# Nanobody variants against glutamyl-tRNA reductase

Target, glutamyl-tRNA reductase from Enterobacteriaceae (possibly a single domain): MTLLALGINHKTAPVALRERVTFSPETLDKALESLLAQPMVQGGVVLSTCNRTELYLSVEEQDNLQEALIRWLCNYHGLNEEDLRKSLYWHQDNDAVSHLMRVASGLDSLVLGEPQILGQVKKAFADSSRGHLNVSELERMFQKSFSVAKRVRTETDIGASAVSVAFAACTLARQIFESLSSVTVFTGRRR

Starting nanobody (VHH, 118 residues): QVQLQESGGGLVQAGGSLRLSCTTSGFTFSLAALSWFRQAPGEEREFVGRINLRGGRTRYADSVKGRFTISRDNAKNTFYLQMNSLKTEDTAVYYCAAAIVFEPGFYWGQGTQVTVSS

A model of the two together, with the target as the first chain:
Amino acid sequence: MTLLALGINHKTAPVALRERVTFSPETLDKALESLLAQPMVQGGVVLSTCNRTELYLSVEEQDNLQEALIRWLCNYHGLNEEDLRKSLYWHQDNDAVSHLMRVASGLDSLVLGEPQILGQVKKAFADSSRGHLNVSELERMFQKSFSVAKRVRTETDIGASAVSVAFAACTLARQIFESLSSVTVFTGRRR
Amino acid sequence: QVQLQESGGGLVQAGGSLRLSCTTSGFTFSLAALSWFRQAPGEEREFVGRINLRGGRTRYADSVKGRFTISRDNAKNTFYLQMNSLKTEDTAVYYCAAAIVFEPGFYWGQGTQVTVSS
Repeated sequence: MTLLALGINHKTAPVALRERVTFSPETLDKALESLLAQPMVQGGVVLSTCNRTELYLSVEEQDNLQEALIRWLCNYHGLNEEDLRKSLYWHQDNDAVSHLMRVASGLDSLVLGEPQILGQVKKAFADSSRGHLNVSELERMFQKSFSVAKRVRTETDIGASAVSVAFAACTLARQIFESLSSVTVFTGRRR
Repeated sequence: QVQLQESGGGLVQAGGSLRLSCTTSGFTFSLAALSWFRQAPGEEREFVGRINLRGGRTRYADSVKGRFTISRDNAKNTFYLQMNSLKTEDTAVYYCAAAIVFEPGFYWGQGTQVTVSS
């Protein structure tokens, strides 16, 4: 089992690309069906807002994982593969959990501001069941991220710095990843 | 050419069992995950269950959990749906749908009718 967070946002991609990669509410159910049709995908959550499009995935291990997912995105949206690769970020395992916690907490958009992001993450998670993409490891990851986001808002309101709160979220991400998998040599990546 | 053929459908009394087969060809069997779907007349296609790559992990719709089991036979390039404790609500056309690595969508079989009589 491998956890992934992949996507584009306002920092990595021009508006034209972001608009083309969006999963709209009207097309979301077709997108969820298409994602289930990817054989490596065990579970998934699609977060698509005006500022980011991200996939949070539980996947089977395979050598061609990144290539398969990039091809899926390109085929689904009719994109140029080279343009997508330049803007697409990838986070694995501990780094994927940390990224979700930063996004849900608003810490990945401190300058831009995404005041509705926690609600949007919650809705994206709830929608995964319509696509038959709800799996226990993603449920645990998202529920813990909701808990962290609530703590971040409370601690920031009482004067904690954004840097201190981001460090705490990374510590929790490591703990969550350890609880989701058998311990093997953990090689989590820092940004 | 990718081909999927369901078989094993038929008429069965409530409480009975059936085993459906999905025989496959035209792709590397180990590179596919398989889903079973069903569609009753006038209804949308409903997810039944899925067996992922390498045959380790299965998932089922709540309506069939505990009664249906998906398996695979690598030697025969065949996926199975064992259906036990059948109910009249299980009456539908059953489809196998293969998700193949590097392919953009499902490949579908033609379907097999399962009819559960009271």

## The binding site

The site centred on the end of a target helix (Leu36, Ala37) and the loop that follows it (Gln38 to Val41). Around this lay the target's strand residue Gln42, a loop and helix running from Glu60 to Arg71, and a stretch from His132 to Glu137. The starting nanobody made mostly polar contacts through CDR2 and mostly packing contacts through CDR3. In its framework, Arg45 formed a salt bridge with target Glu33, and Phe47 rested against target Leu36 and His132.

All structures and binding effects were predicted from modelled interfaces, and none was measured. Residues are numbered sequentially along each chain, not by an antibody scheme. Each variant was built from, and compared with, the best design up to that point, called the working design.

## CDR3 beside target Leu36 and Ala37

Here the binder edit Phe106→Tyr lowered predicted binding relative to the starting design. Phe106 had laid its ring against target Leu36 and Ala37, a small nonpolar patch, whereas the tyrosine variant could not be placed on the target with confidence. Tyrosine adds only a hydroxyl, but that group needs room and a hydrogen-bond partner, which this patch may not have offered. Phe106 was kept.

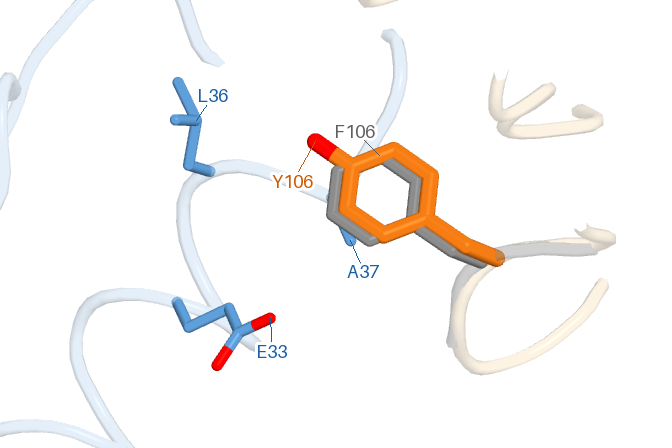
Phe106→Tyr is shown with the old side chain in gray, the new one in orange, and target Glu33, Leu36 and Ala37 in blue. These views use one predicted model apiece and draw its polar contacts as dashes; the text follows the consensus of the predictions, so the two can differ.

Once Gly105→Phe was made, the modelled interaction with the target was undermined. The binder's glycine had only grazed target Ala37, and the variant had no reliable pose. Glycine can adopt backbone angles that other residues find costly, so a large ring here may have distorted CDR3 or crowded its approach to the helix. The edit was dropped.

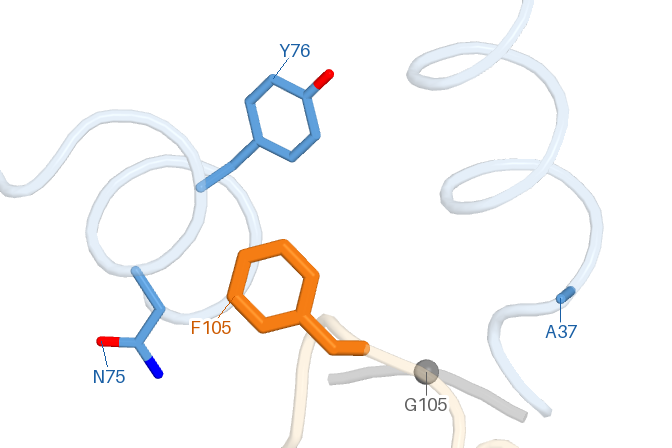
Gly105→Phe is shown near target Ala37, Asn75 and Tyr76.

## CDR2 beside target Gln42 and Glu60

The Leu53→Pro variant probably bound worse, according to the prediction. The backbone of binder Leu53 had formed a hydrogen bond with target Glu60, and with proline the binding geometry became uncertain. Proline has no amide hydrogen to donate and restricts the backbone, and either property could have disrupted that bond. The starting sequence remained the working design.

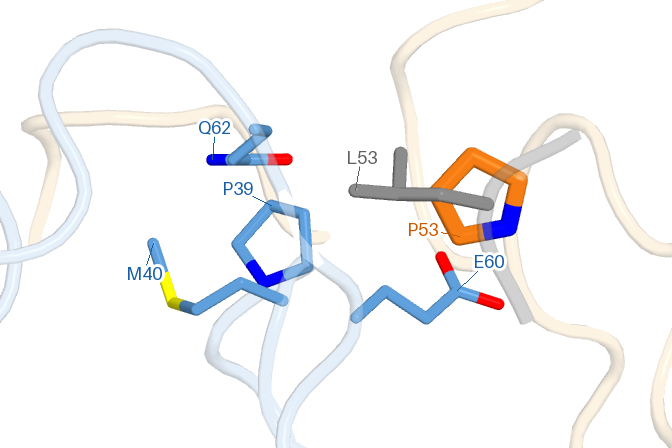
Leu53→Pro is shown among target Pro39, Met40, Glu60 and Gln62.

Upon Asn52→Gly, the complex was predicted to form more readily. Binder Asn52 had leaned on target Gln42, while the glycine made no lasting contact with the target, so the contacts alone did not explain the gain. Removing the side chain may have relieved crowding or let CDR2 settle more comfortably. This variant became the working design.

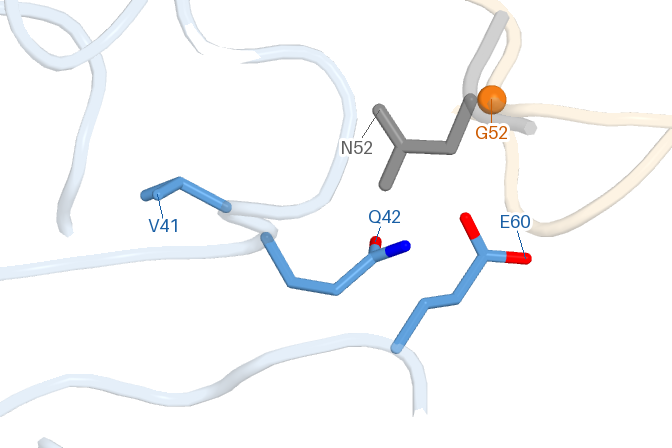
Asn52→Gly is shown beside target Val41, Gln42 and Glu60.

## The helix end and loop, target Leu36 to Val41

The Arg50→Leu variant was expected to bind far less tightly than the working design. Arg50, in the binder's CDR2, had hydrogen-bonded to the backbone of target Leu36, Gln38, Pro39 and Val41 while also lying against Leu36. The end of a helix exposes carbonyl oxygens, and arginine's positively charged tip can donate to several at once. A leucine side chain can donate to none, which may be why no convincing pose emerged. Arg50 stayed.

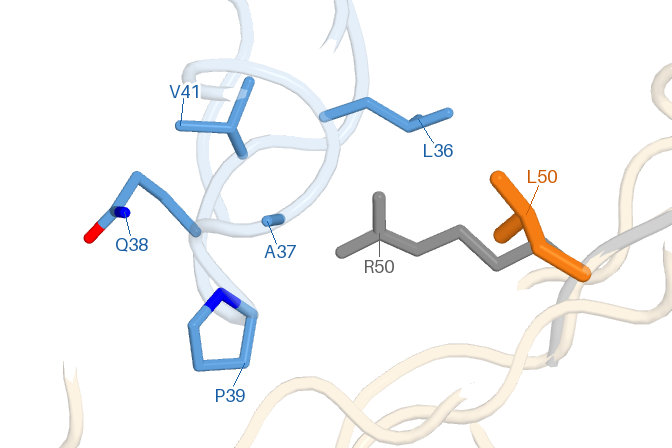
Arg50→Leu is shown with the variant laid onto the earlier design's pose, beside target Leu36, Ala37, Gln38, Pro39 and Val41.

For Phe106→Tyr, now made alongside Gly52, predicted affinity showed a steep decline from the working design. The binder's phenylalanine had still covered target Leu36 and Ala37, and the tyrosine variant again lacked a dependable placement. The change in CDR2 had apparently done nothing to accommodate a hydroxyl in CDR3, and the edit was not kept.

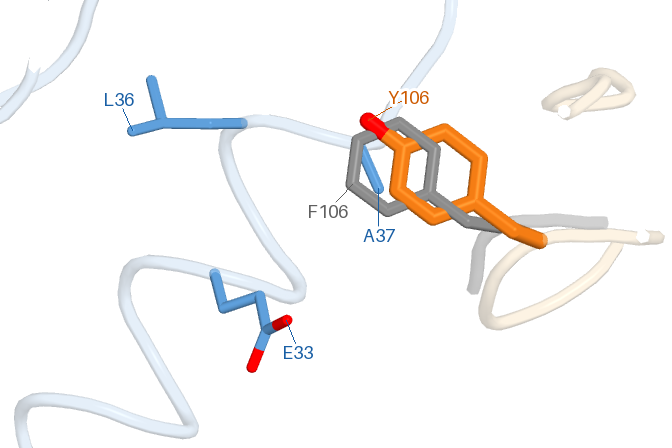
Phe106→Tyr is shown next to target Glu33, Leu36 and Ala37.

Back in CDR2, Arg50→Trp sharply lowered computed binding. In place of the arginine's hydrogen bonds to the target loop, the model offered no well-defined interface. Tryptophan is large and has a ring NH, but it is rigid and uncharged, so it probably could not reach the same spread of carbonyls. The working design was unchanged.

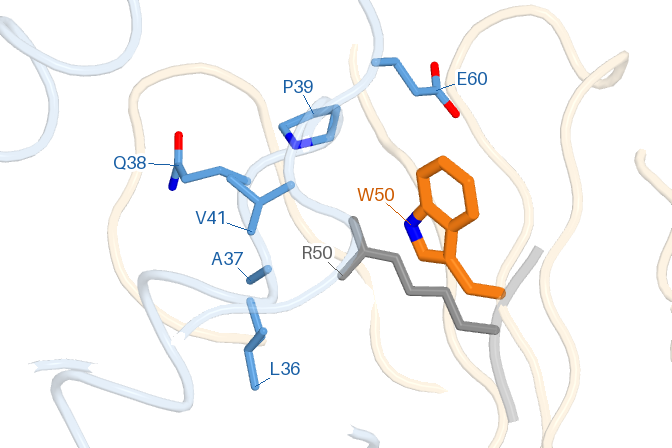
Arg50→Trp is shown with target Leu36, Ala37, Gln38, Pro39, Val41 and Glu60.

Once Ala99→Asn was made in CDR3, the predicted interaction was weakened. The methyl group of binder Ala99 had sat against target Ala37 and Pro39, and the asparagine variant could not be positioned reliably. A larger, polar amide was probably a poor match for this close nonpolar contact, where it would have to shed water with little in return. Alanine was retained.

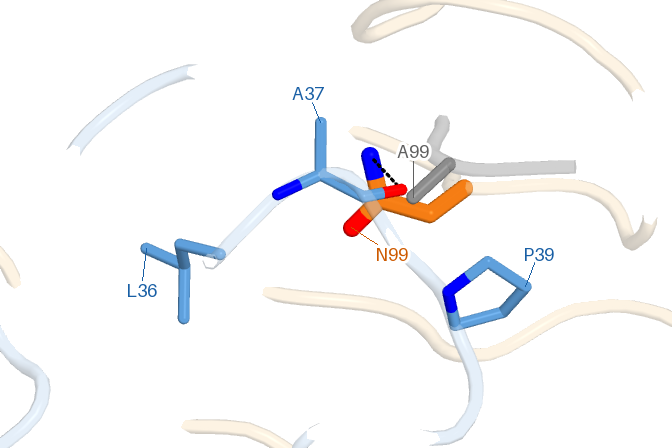
Ala99→Asn is shown facing target Leu36, Ala37 and Pro39.

The Arg50→Ile variant probably bound far worse, as modelled. Isoleucine removed the binder's donors to the backbone of target Leu36, Gln38, Pro39 and Val41, and no trustworthy pose remained. Together with leucine and tryptophan, it suggested that hydrophobic bulk near target Leu36 could not replace the arginine's charge and hydrogen bonds. The edit was discarded.

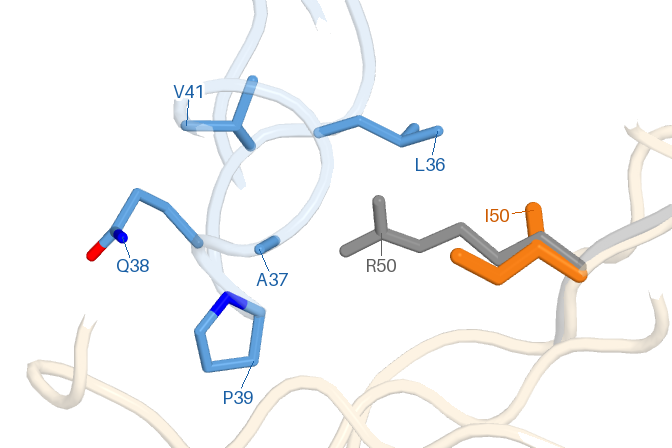
Arg50→Ile is shown with the variant superimposed on the earlier design's pose, beside target Leu36, Ala37, Gln38, Pro39 and Val41.

## CDR3 between target Pro39 and Arg71

Upon Phe102→Gly, the modelled complex formed less readily. The ring of binder Phe102 had lain across target Asn64, Ala68 and Arg71, and without it the pose was uncertain. An aromatic ring suits a helix face where a small alanine leaves room beside a long arginine. Glycine gave up that packing and may also have loosened the loop, so Phe102 was kept.

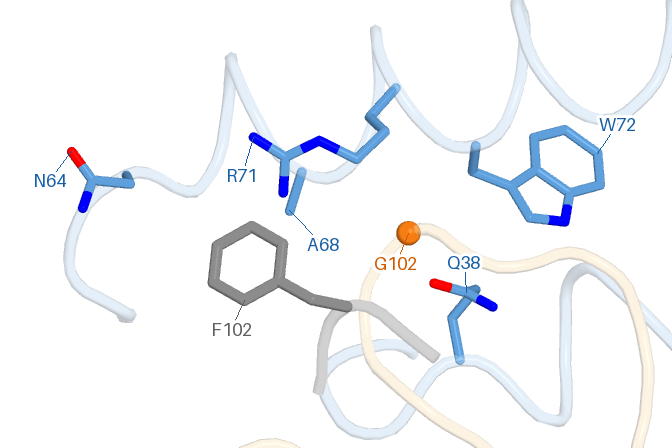
Phe102→Gly is shown with target Gln38, Asn64, Ala68, Arg71 and Trp72.

The Val101→Leu variant was expected to bind far more tightly than the working design. Binder Val101 had contacted target Pro39, and leucine held that contact while also reaching target Gln62. Elsewhere, binder Leu53 gained packing against target Met40, and binder Arg50 lost its hydrogen bond to the Pro39 backbone. Leucine extends one carbon farther than valine, and it plausibly filled space between the two target loops. Leu101 joined Gly52 in the working design.

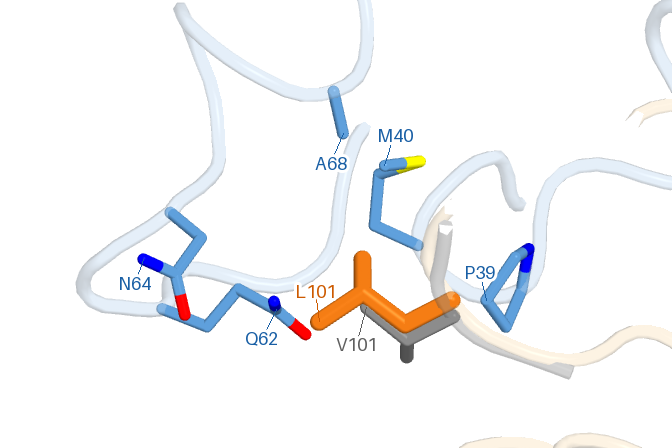
Val101→Leu is shown among target Pro39, Met40, Gln62, Asn64 and Ala68.

## CDR3 around target Ala37 to Pro39

For Phe106→Tyr in the Leu101 background, computed affinity fell far below that of the working design. This time a pose was available, in which the tyrosine touched target Ala37 but no longer Leu36. Binder Arg57 also lost its hydrogen bond to target Gln42. In exchange, binder Arg50 regained its bond to the target's Pro39 backbone, and binder Arg59 picked up packing with target Leu133 and a bond to the backbone of Asn134. These additions evidently did not compensate. The hydroxyl may have shifted the ring off its nonpolar patch, an explanation consistent with both earlier tyrosine variants. Phe106 again stayed.

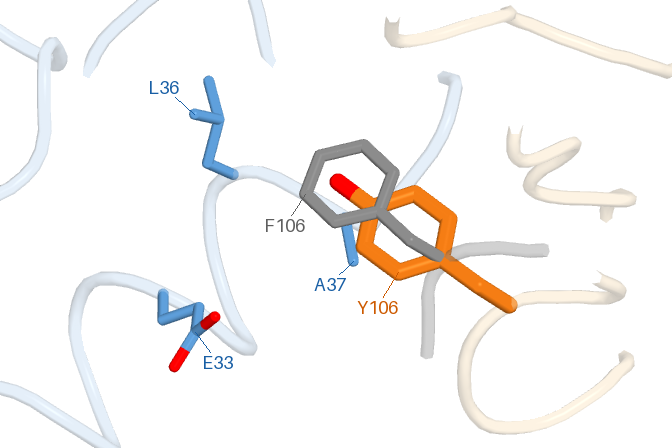
Phe106→Tyr is shown alongside target Glu33, Leu36 and Ala37.

In the same loop, Ile100→Trp greatly lowered predicted binding. Binder Ile100 had made only glancing contact with target Ala37 and Pro39, yet the variant had no credible placement. So little direct contact could hardly explain the loss. The isoleucine may instead have supported the shape of CDR3 in a way that a bulky indole could not. The edit was set aside.

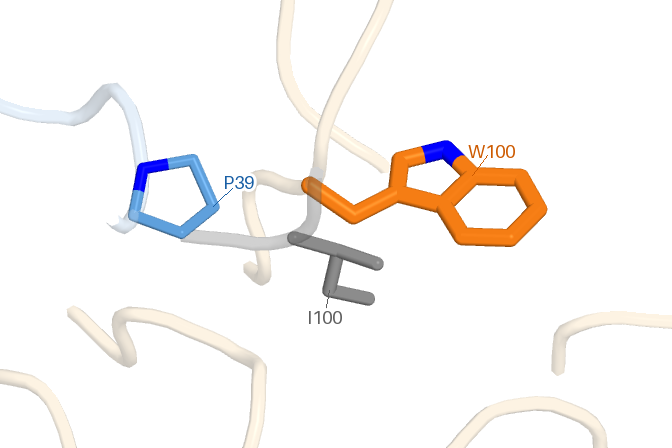
Ile100→Trp is shown near target Pro39.

Once Glu103→Val was made, the computed interaction was severely undermined. Binder Glu103 had just brushed target Ala37 and Gln38, and valine made no persistent contact, so the interface offered no clear cause. One possibility is that a nonpolar, β-branched residue at this position altered the turn that presents the neighbouring Phe102. Glutamate was retained.

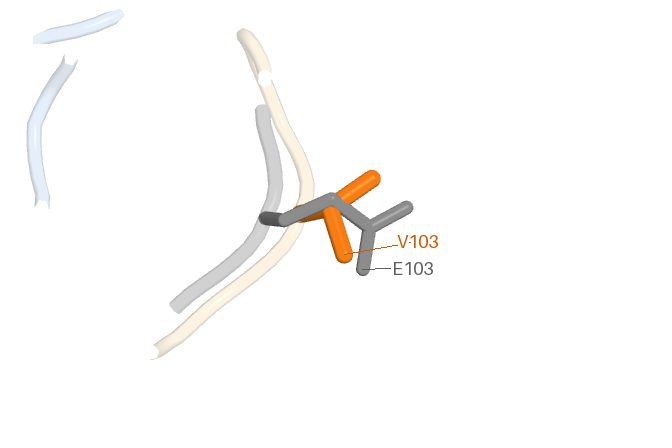
Glu103→Val is shown with no target residue close enough to be drawn.

The Ile100→Glu variant probably bound much worse, by the same kind of prediction. The isoleucine's light touch on target Ala37 and Pro39 gave way to an unresolved pose. A charged side chain and a large aromatic one had now both fared badly at this binder position, which suggested that the loop depended on a medium-sized aliphatic residue there. Ile100 remained in the working design.

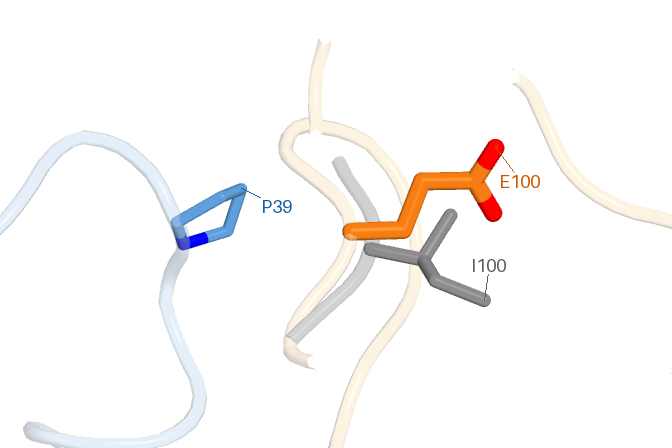
Ile100→Glu is shown near target Pro39, with the variant overlaid on the earlier design's pose.

## CDR2 near target Gln42 and Glu137

Upon Arg57→Tyr, the complex was predicted to form more readily. Binder Arg57 had made a hydrogen bond to target Gln42, packing with Val135 and a salt bridge with Glu137. Tyrosine gave these up and lay against target Met1 and Gln42 instead. Salt bridges near solvent often contribute little, because water competes for both partners and a flexible side chain must be held still. A flat, more rigid ring may therefore have been the better fit. The edit was carried forward.

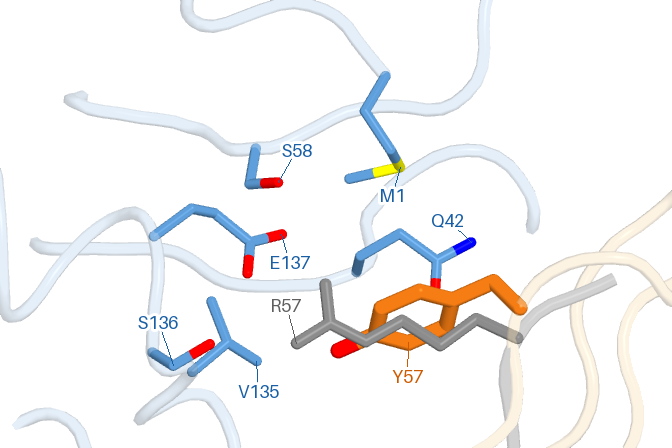
Arg57→Tyr is shown with target Met1, Gln42, Ser58, Val135, Ser136 and Glu137.

## The whole interface

The best design overall carried Asn52→Gly, Val101→Leu and Arg57→Tyr. It was predicted to bind far better than the starting nanobody, and its interface was modelled with confidence.

Final sequence: QVQLQESGGGLVQAGGSLRLSCTTSGFTFSLAALSWFRQAPGEEREFVGRIGLRGGYTRYADSVKGRFTISRDNAKNTFYLQMNSLKTEDTAVYYCAAAILFEPGFYWGQGTQVTVSS

Target Pro39 sat at the centre, surrounded by binder Ala33, Leu53, Ala99 and Leu101. Leu101 also reached target Gln62 and Asn64, while binder Phe102 covered target Asn64, Glu67, Ala68 and Arg71. Binder arginines bonded to the target backbone: Arg50 at Leu36, Gln38 and Val41, Arg54 at Glu61, and Arg59 at Gln42 and His132.

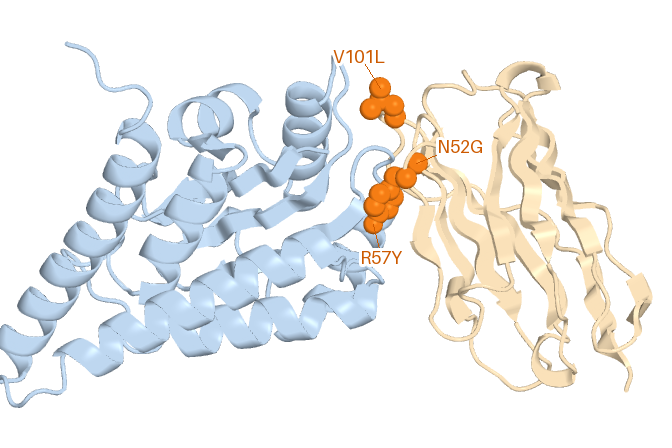
The final complex is shown with the target in pale blue, the binder in pale orange, and the side chains that differ from the start as orange spheres.

## What the site asked of a binder

The predictions favored a polar anchor flanked by close packing. The anchor was binder Arg50, donating hydrogen bonds to the backbone where the target helix ends, and leucine, isoleucine and tryptophan were all very poor substitutes. Around target Pro39, the preferred binder residues were a small alanine at 99, leucine over valine at 101, and leucine over proline at 53. Aromatic rings suited the flanks, with binder Phe106 on target Leu36 and Ala37, Phe102 on the helix bearing target Ala68, and Tyr57 on target Met1 and Gln42, even at the cost of a salt bridge.

The predictions also favored binder Gly52, Ile100, Glu103 and Gly105, which made little or no target contact and may have mattered through loop shape. They argued against a hydroxyl on the ring at 106, a polar amide at 99, a bulky ring at 100 or 105, a negative charge at 100, valine at 103, and loss of the ring at 102.